The binder covers a patch of helices, adjoining loops and a few strand residues on a SchA/CurD-like domain-containing protein from Actinomycetota. This surface mixes nonpolar and charged side chains.

Target, possibly one domain of the full protein: MPMWHGLQYPLKPGSEEAVKELFRRSGRPRFDVTDADGKVVGRLLGTMVFVGKEIAIRIIEVEGPLPLVAAHMSRQQEVKDFERELEQHLAAPRDMVTPDGARAFFRQAALENVIARRHDQPLKPVG

Starting minibinder, 78 residues: MSFREALEKLEKMRSEFSGIDRELWGAARTDLEMAVAGDGLSDGEIYAFIWMIIPYIEERSDSPKAKKLIRFLESILQ

A model of the two together, with the target as the first chain:
Amino acid sequence: MPMWHGLQYPLKPGSEEAVKELFRRSGRPRFDVTDADGKVVGRLLGTMVFVGKEIAIRIIEVEGPLPLVAAHMSRQQEVKDFERELEQHLAAPRDMVTPDGARAFFRQAALENVIARRHDQPLKPVG
Amino acid sequence: MSFREALEKLEKMRSEFSGIDRELWGAARTDLEMAVAGDGLSDGEIYAFIWMIIPYIEERSDSPKAKKLIRFLESILQ
Repeated sequence: MPMWHGLQYPLKPGSEEAVKELFRRSGRPRFDVTDADGKVVGRLLGTMVFVGKEIAIRIIEVEGPLPLVAAHMSRQQEVKDFERELEQHLAAPRDMVTPDGARAFFRQAALENVIARRHDQPLKPVG
Repeated sequence: MSFREALEKLEKMRSEFSGIDRELWGAARTDLEMAVAGDGLSDGEIYAFIWMIIPYIEERSDSPKAKKLIRFLESILQ
């Protein structure tokens, strides 16, 4: 069952247009995640990005475990190159070298999905 | 312990998991397989993905086996 996930990226002042341009020229990843046996265990189905003056919000639609999709994407050179360019515009550098730094970044970036409503689906209990 | 050692231990636990817990075990195994391959991921990125898979498991099962899996994953983060 697909799930939507939100990530926030506080930006350096003045970065809005550069970040918009970066996302506009980025690739269109629709990627299957396979395990060692070649079985598809996850997919990145969709992405929406909203960019304001001091923040970008990335919303991704994922089938399967988000961590597996994220790890699979992070291994790809095209994604690494994109993330390197994005890093230049982040309000604070990410410490992705130490466990504490990586944990701090994901706690800061991950947004709680509080309500999921669609006009063509029954209301779902939260929690 | 190393990611290779963790993967080996997780593989030995395979028969303990069934149903939804087996799928969750499989997700954890795939995460560690990517870590052992090491291509393109820093240690910090790998720890972050392990951190992220724990709540994924918690949201889907509260069985004793799922809790055991979570505690195993937490031991890697220490």

All structures and effects on binding described here come from computational prediction, and none from experiment. Each mutant is compared with its parent sequence, the best design up to that point. Target residues are labelled as such, and all others belong to the binder.

## Mutant 1: E33Y

E33 lies in helix 2 and has no assignable contacts, because the starting design cannot be placed reliably on the target. Tyrosine here is predicted to leave binding about the same. The placement stays uncertain, and the parent sequence is retained.

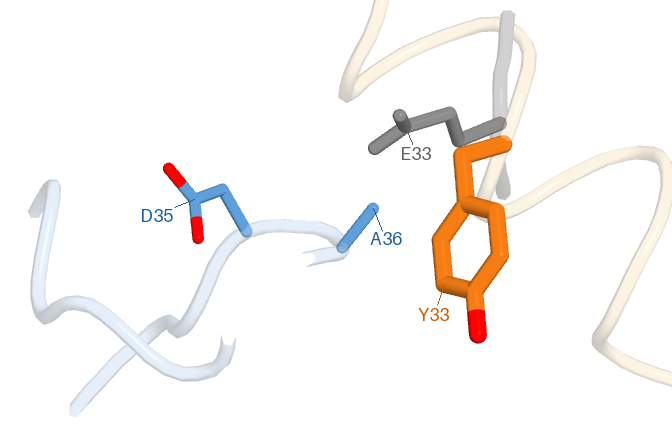
E33Y near target D35 and A36, with the old side chain gray, the new one orange and target residues blue. The close-ups each come from a single predicted structure, whose polar contacts are dashed; the text counts only contacts that most of the models share.

## Mutant 2: G40Y/F49R

Loop residue G40 and helix 3 residue F49 likewise have no defined partners. Mutating both is predicted to impair binding. With neither complex reliably modelled, contacts cannot explain the difference.

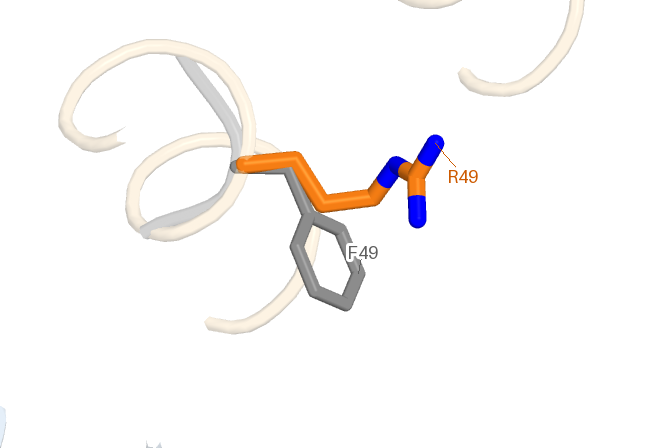
F49R, with the old binder laid onto the new pose and no target residue close enough to draw.

## Mutant 3: G26N/D43S

G26 in helix 2 gains an amide and D43 in helix 3 loses its charge; neither has known contacts. The pair is predicted to improve binding greatly, and this mutant becomes the parent sequence. The binder now has a defined position, with N26 hydrogen bonding to target D35 and S43 grazing target V97. The new bond may anchor helix 2, but the two contributions cannot be separated.

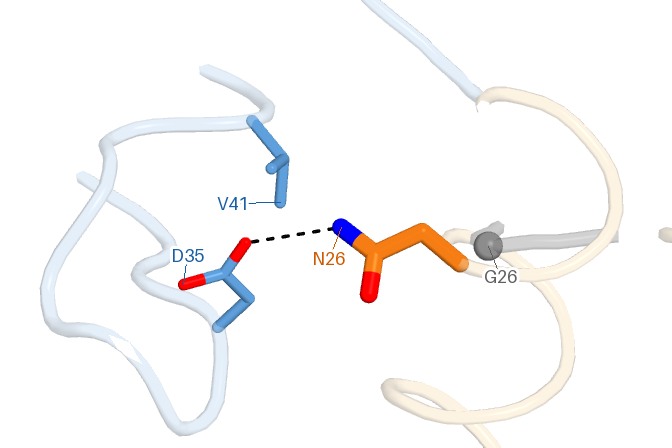
G26N with target D35 and V41.

## Mutant 4: F49W

F49 rests against target P67, A70, A71, S74 and F106. Tryptophan is predicted to destabilize the complex severely. It keeps these partners except target P67. Although D39 gains contact with target R75, L41 and M52 lose target A71 and L66, respectively. The larger ring probably disturbs a close fit.

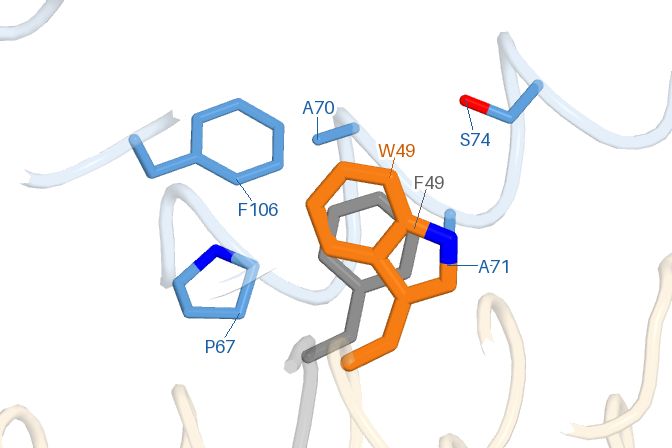
F49W with target P67, A70, A71, S74 and F106.

## Mutant 5: S43E

S43, early in helix 3, only brushes target V97. Glutamate is predicted to stabilize the complex and is carried forward. E43 lies against target P99, and W51 gains contact with target R107. No salt bridge appears, so reach may matter more than charge.

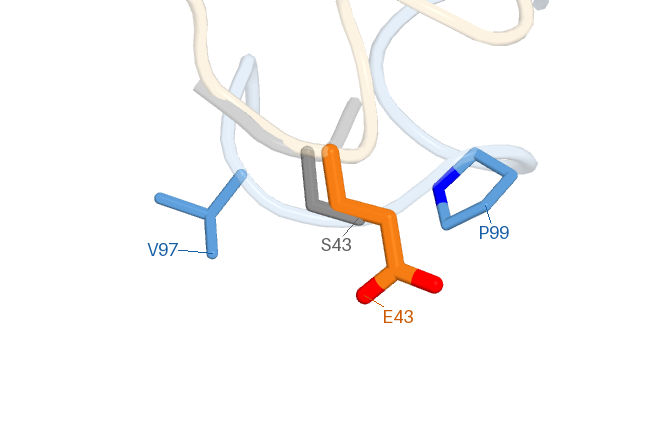
S43E with target V97 and P99.

## Mutant 6: R29Y/W51Q

R29 in helix 2 forms salt bridges with target D35 and D37, while W51 in helix 3 leans on target R103 and R107. Replacing both is predicted to impair binding sharply. Y29 finds no steady partner, Q51 hydrogen bonds to target R103, and A48 and M52 lose target A102 and F106, respectively. Lost charge pairing, lost aromatic packing or both could be responsible.

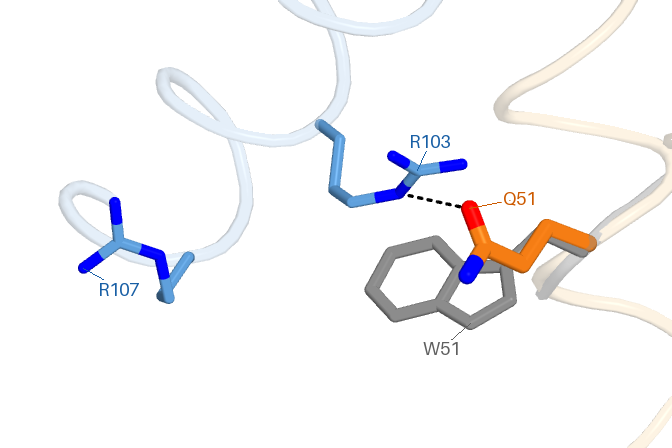
W51Q with target R103 and R107.

## Mutant 7: G44A

In helix 3, the backbone of G44 hydrogen bonds to that of target V97. Adding a methyl group is predicted to destabilize the complex. A44 contacts target V97, T98 and P99, and E33 engages target A36, but the backbone bond disappears, as does one from S42 to target M96. L41 and M52 also lose packing. Glycine probably lets the chains approach more closely.

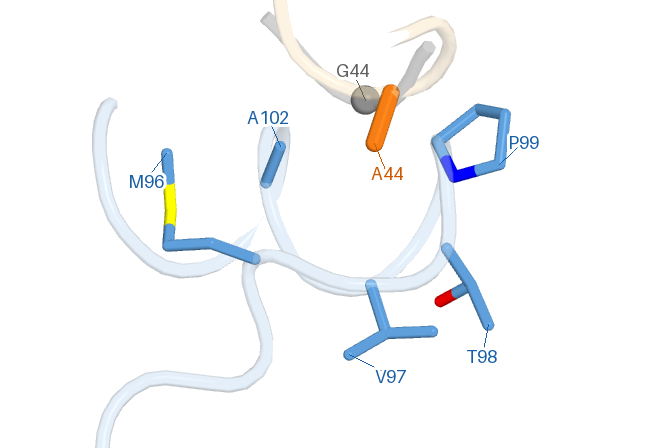
G44A with target M96, V97, T98, P99 and A102.

## Mutant 8: E45F

E45 in helix 3 makes only glancing contact with target S74, M96 and A102. Phenylalanine is predicted to impair binding. The ring settles against target M96 and F106, and the D39 backbone bonds to target K80, but L41 loses target A71 and F49 loses target P67. The added bulk seems to displace existing packing.

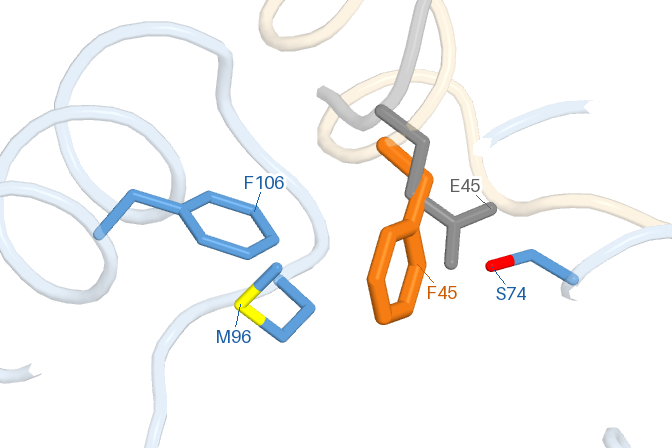
E45F with target S74, M96 and F106.

## Mutant 9: F49Y/I53P

F49 sits among target P67, A70, A71, S74 and F106, and I53, a turn further along, meets target P67 and L68. The double mutation is predicted to destabilize the complex greatly. No reliable placement remains. Proline may disrupt helix 3, and the tyrosine hydroxyl may suit this largely nonpolar site poorly, but neither is tested alone.

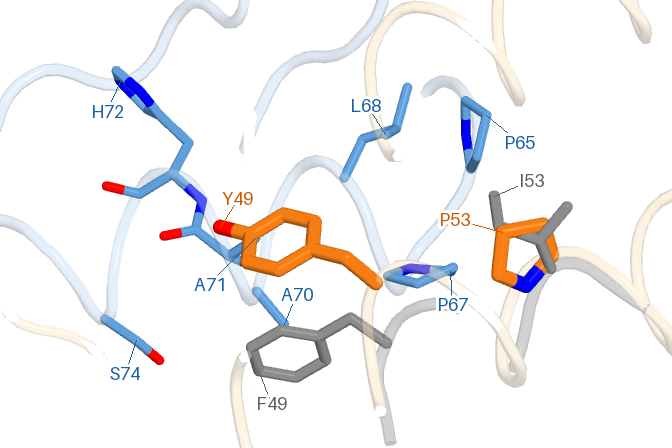
F49Y/I53P laid onto the parent's pose, with target P65, P67, L68, A70, A71, H72 and S74.

## Mutant 10: A27H

A27 in helix 2 lies just within reach of target P65 and L68. Histidine is predicted to impair binding severely. The binder's position becomes uncertain, perhaps because there is too little room for a ring.

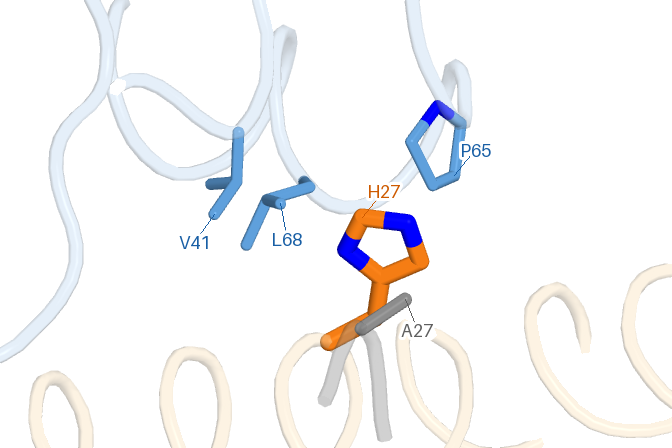
A27H with target V41, P65 and L68.

## Mutant 11: F49L

Leucine replaces the ring that spans target P67, A70, A71, S74 and F106. This is predicted to destabilize the complex. L49 reaches only target P67, L68 and A71, and M34, A48 and I53 also lose packing. Together with F49W, this suggests that the site matches the size and shape of phenylalanine.

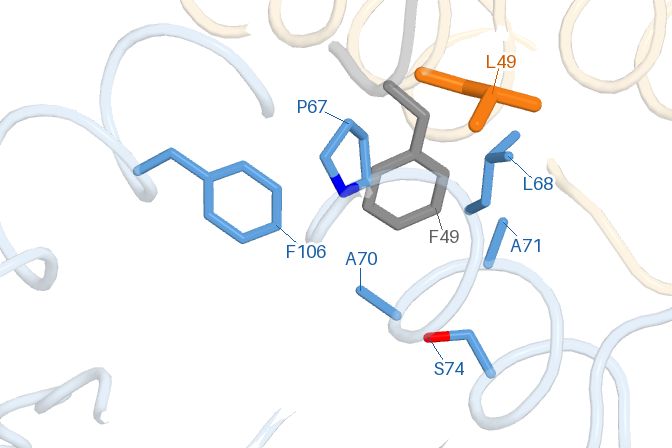
F49L with target P67, L68, A70, A71, S74 and F106.

## Mutant 12: D31I

D31 in helix 2 rests on target L68. With isoleucine, binding is predicted to be essentially unchanged, so the parent sequence stands. I31 keeps the same partner and E45 gains packing on target M96, while M34 and I53 lose target L68. The gains and losses may cancel.

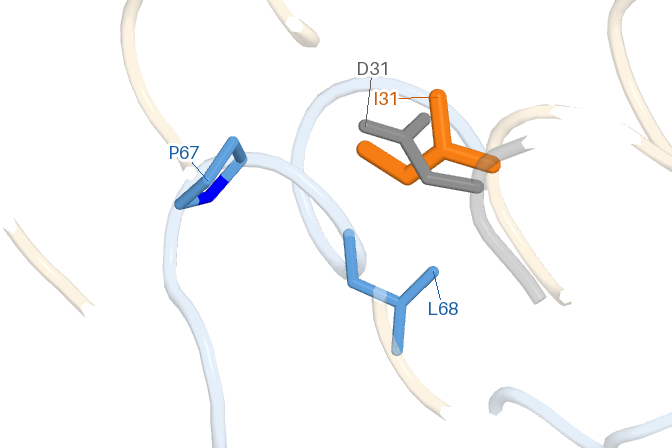
D31I with target P67 and L68.

## Mutant 13: M34R

From helix 2, M34 extends across target L68, A71 and R75. Arginine is predicted to impair binding. That packing gives way to a positive charge beside target R75, and I53 loses target L68. Repulsion and reduced nonpolar contact are both plausible causes.

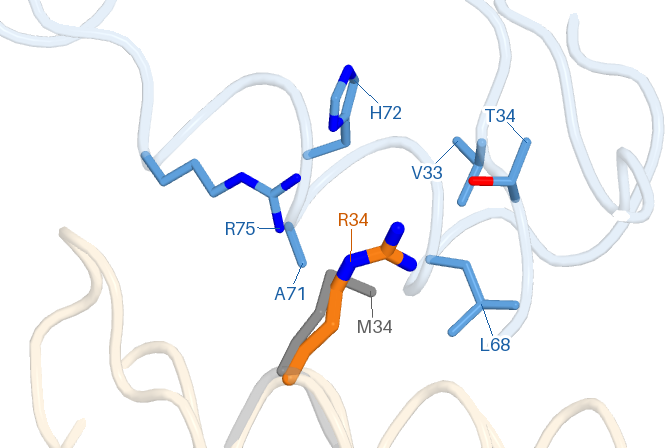
M34R with target V33, T34, L68, A71, H72 and R75.

## Mutant 14: N26K/R60F

N26 hydrogen bonds to target D35, whereas R60 in helix 3 scarcely reaches target M3. Together, the mutations are predicted to destabilize the complex strongly. The binder no longer docks reliably, even though lysine could in principle pair with aspartate. Loss of the N26 bond may contribute, but R60F cannot be excluded.

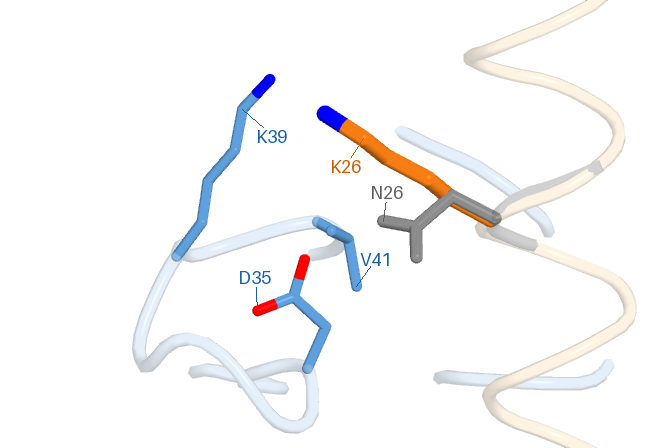
N26K laid onto the parent's pose, with target D35, K39 and V41.

## Mutant 15: G40Y/E43P

G40 skims target S74, R75 and K80, and E43 contacts target P99. This combination is predicted to impair binding greatly. Y40 only grazes target K80, and P43 target M96 and V97. D39 gains target R75, but L41, A48 and F49 lose packing. Either mutation could distort the turn into helix 3.

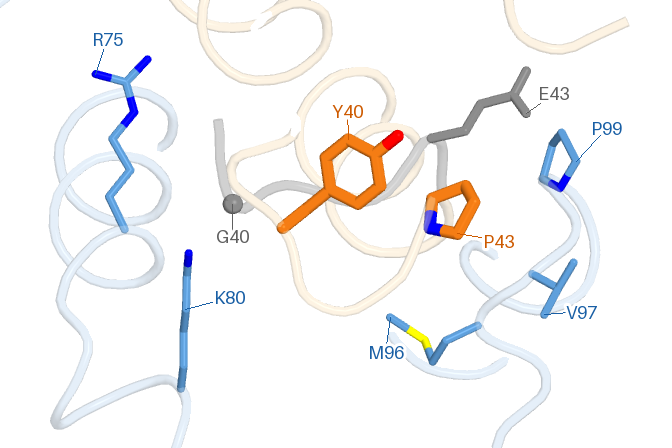
G40Y/E43P with target R75, K80, M96, V97 and P99.

## Mutant 16: I53L

I53 in helix 3 touches target P67 and L68. Its isomer leucine is predicted to improve binding and enters the parent sequence. L53 keeps only target P67, while N26 adds packing against target D35. The contacts do not clearly explain the gain; leucine's greater helix propensity may help.

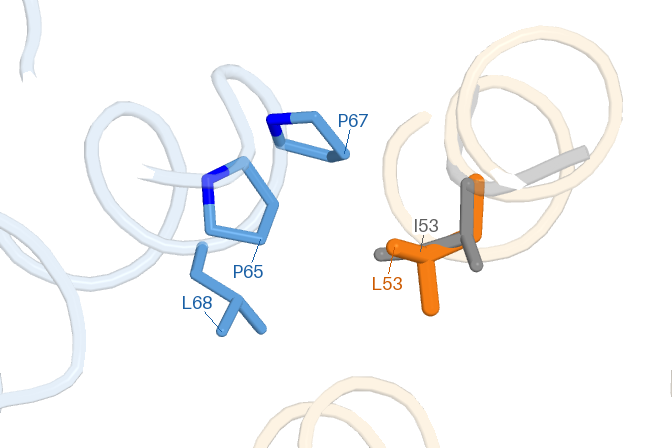
I53L with target P65, P67 and L68.

## Mutant 17: Y56A

Y56 in helix 3 covers target loop residues G64 and P65. Truncation to alanine is predicted to destabilize the complex greatly. A56 instead brushes target M96 and V97, on a different loop, and L41 loses target A71. This shift suggests that the ring helps hold the binder's orientation.

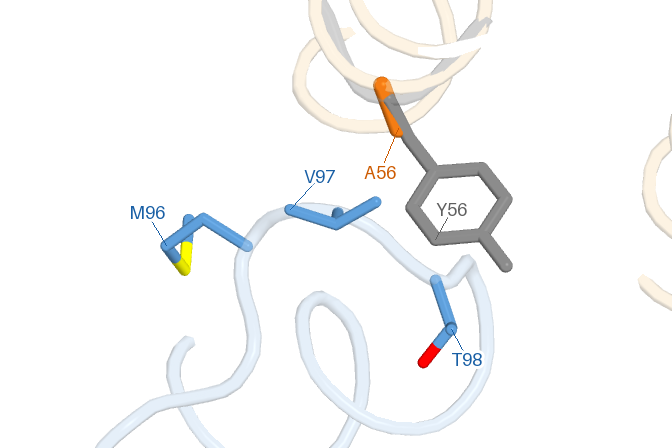
Y56A with target M96, V97 and T98, the old binder laid onto the new pose.

## Mutant 18: Y47K

Y47 in helix 3 lies against target P99. Lysine is predicted to have little effect on binding and is not adopted. K47 keeps the contact, presumably through its methylene groups, although E43 loses target P99 and L41 loses target A71.

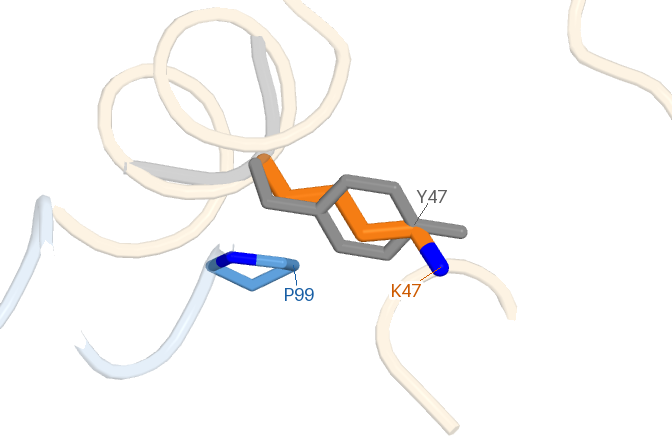
Y47K with target P99.

## Mutant 19: R29K/Y56N

R29 pairs with target D35 and D37, and Y56 rests on target G64 and P65. The two mutations are predicted to impair binding severely. No dependable arrangement emerges. Given Y56A, losing the ring may be enough, so whether lysine can replace R29 remains open.

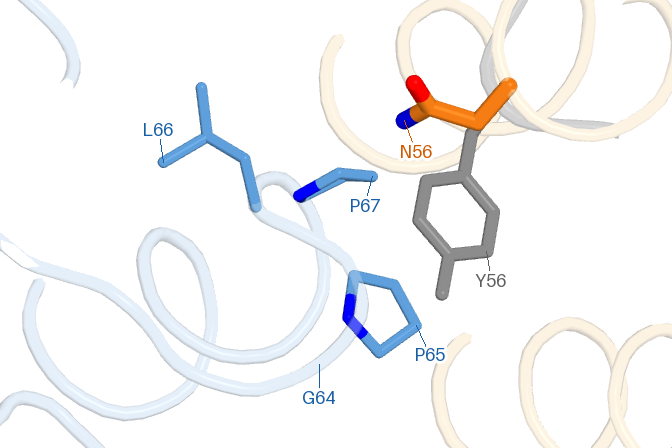
Y56N laid onto the parent's pose, with target G64, P65, L66 and P67.

## The final design and its interface

The best design overall is mutant 16, which carries G26N/D43E/I53L relative to the start and is predicted to bind far better.

Final sequence: MSFREALEKLEKMRSEFSGIDRELWNAARTDLEMAVAGDGLSEGEIYAFIWMLIPYIEERSDSPKAKKLIRFLESILQ

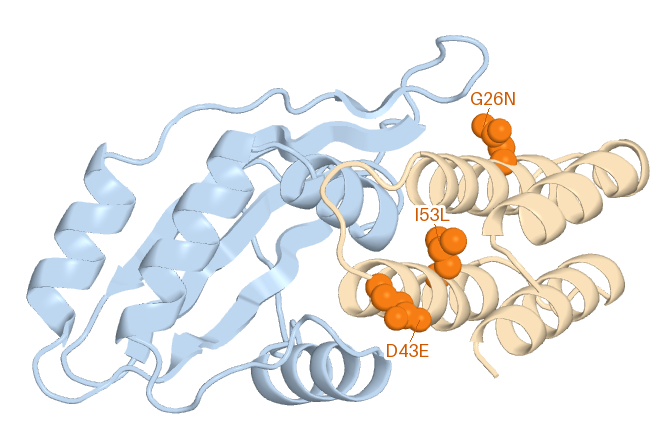
The final complex, with the target pale blue, the binder pale orange and side chains that differ from the start as orange spheres.

The predictions favor a closely fitted nonpolar core. Phenylalanine at 49 lies at its centre, with M34, L41, A48, M52 and L53 covering target helix residues from L66 to R75, along with target A102 and F106. At the edges, the preferred design places Y56 over target G64 and P65, and W51 against target R103 and R107.

Around the core, N26 and R29 supply a hydrogen bond and positive charge to the target's acidic D35–D37 loop, though neither they nor W51 are mutated alone. D39 pairs with target R75. S42 and glycine at 44 bond to the backbone of target M96 and V97, and glutamate at 43 reaches target P99. Positions 31 and 47 each tolerate the one replacement tried.

The predictions disfavor added bulk at 27, 44 and 45, a larger or smaller residue at 49, arginine at 34 beside target R75, and removal of the ring at 56.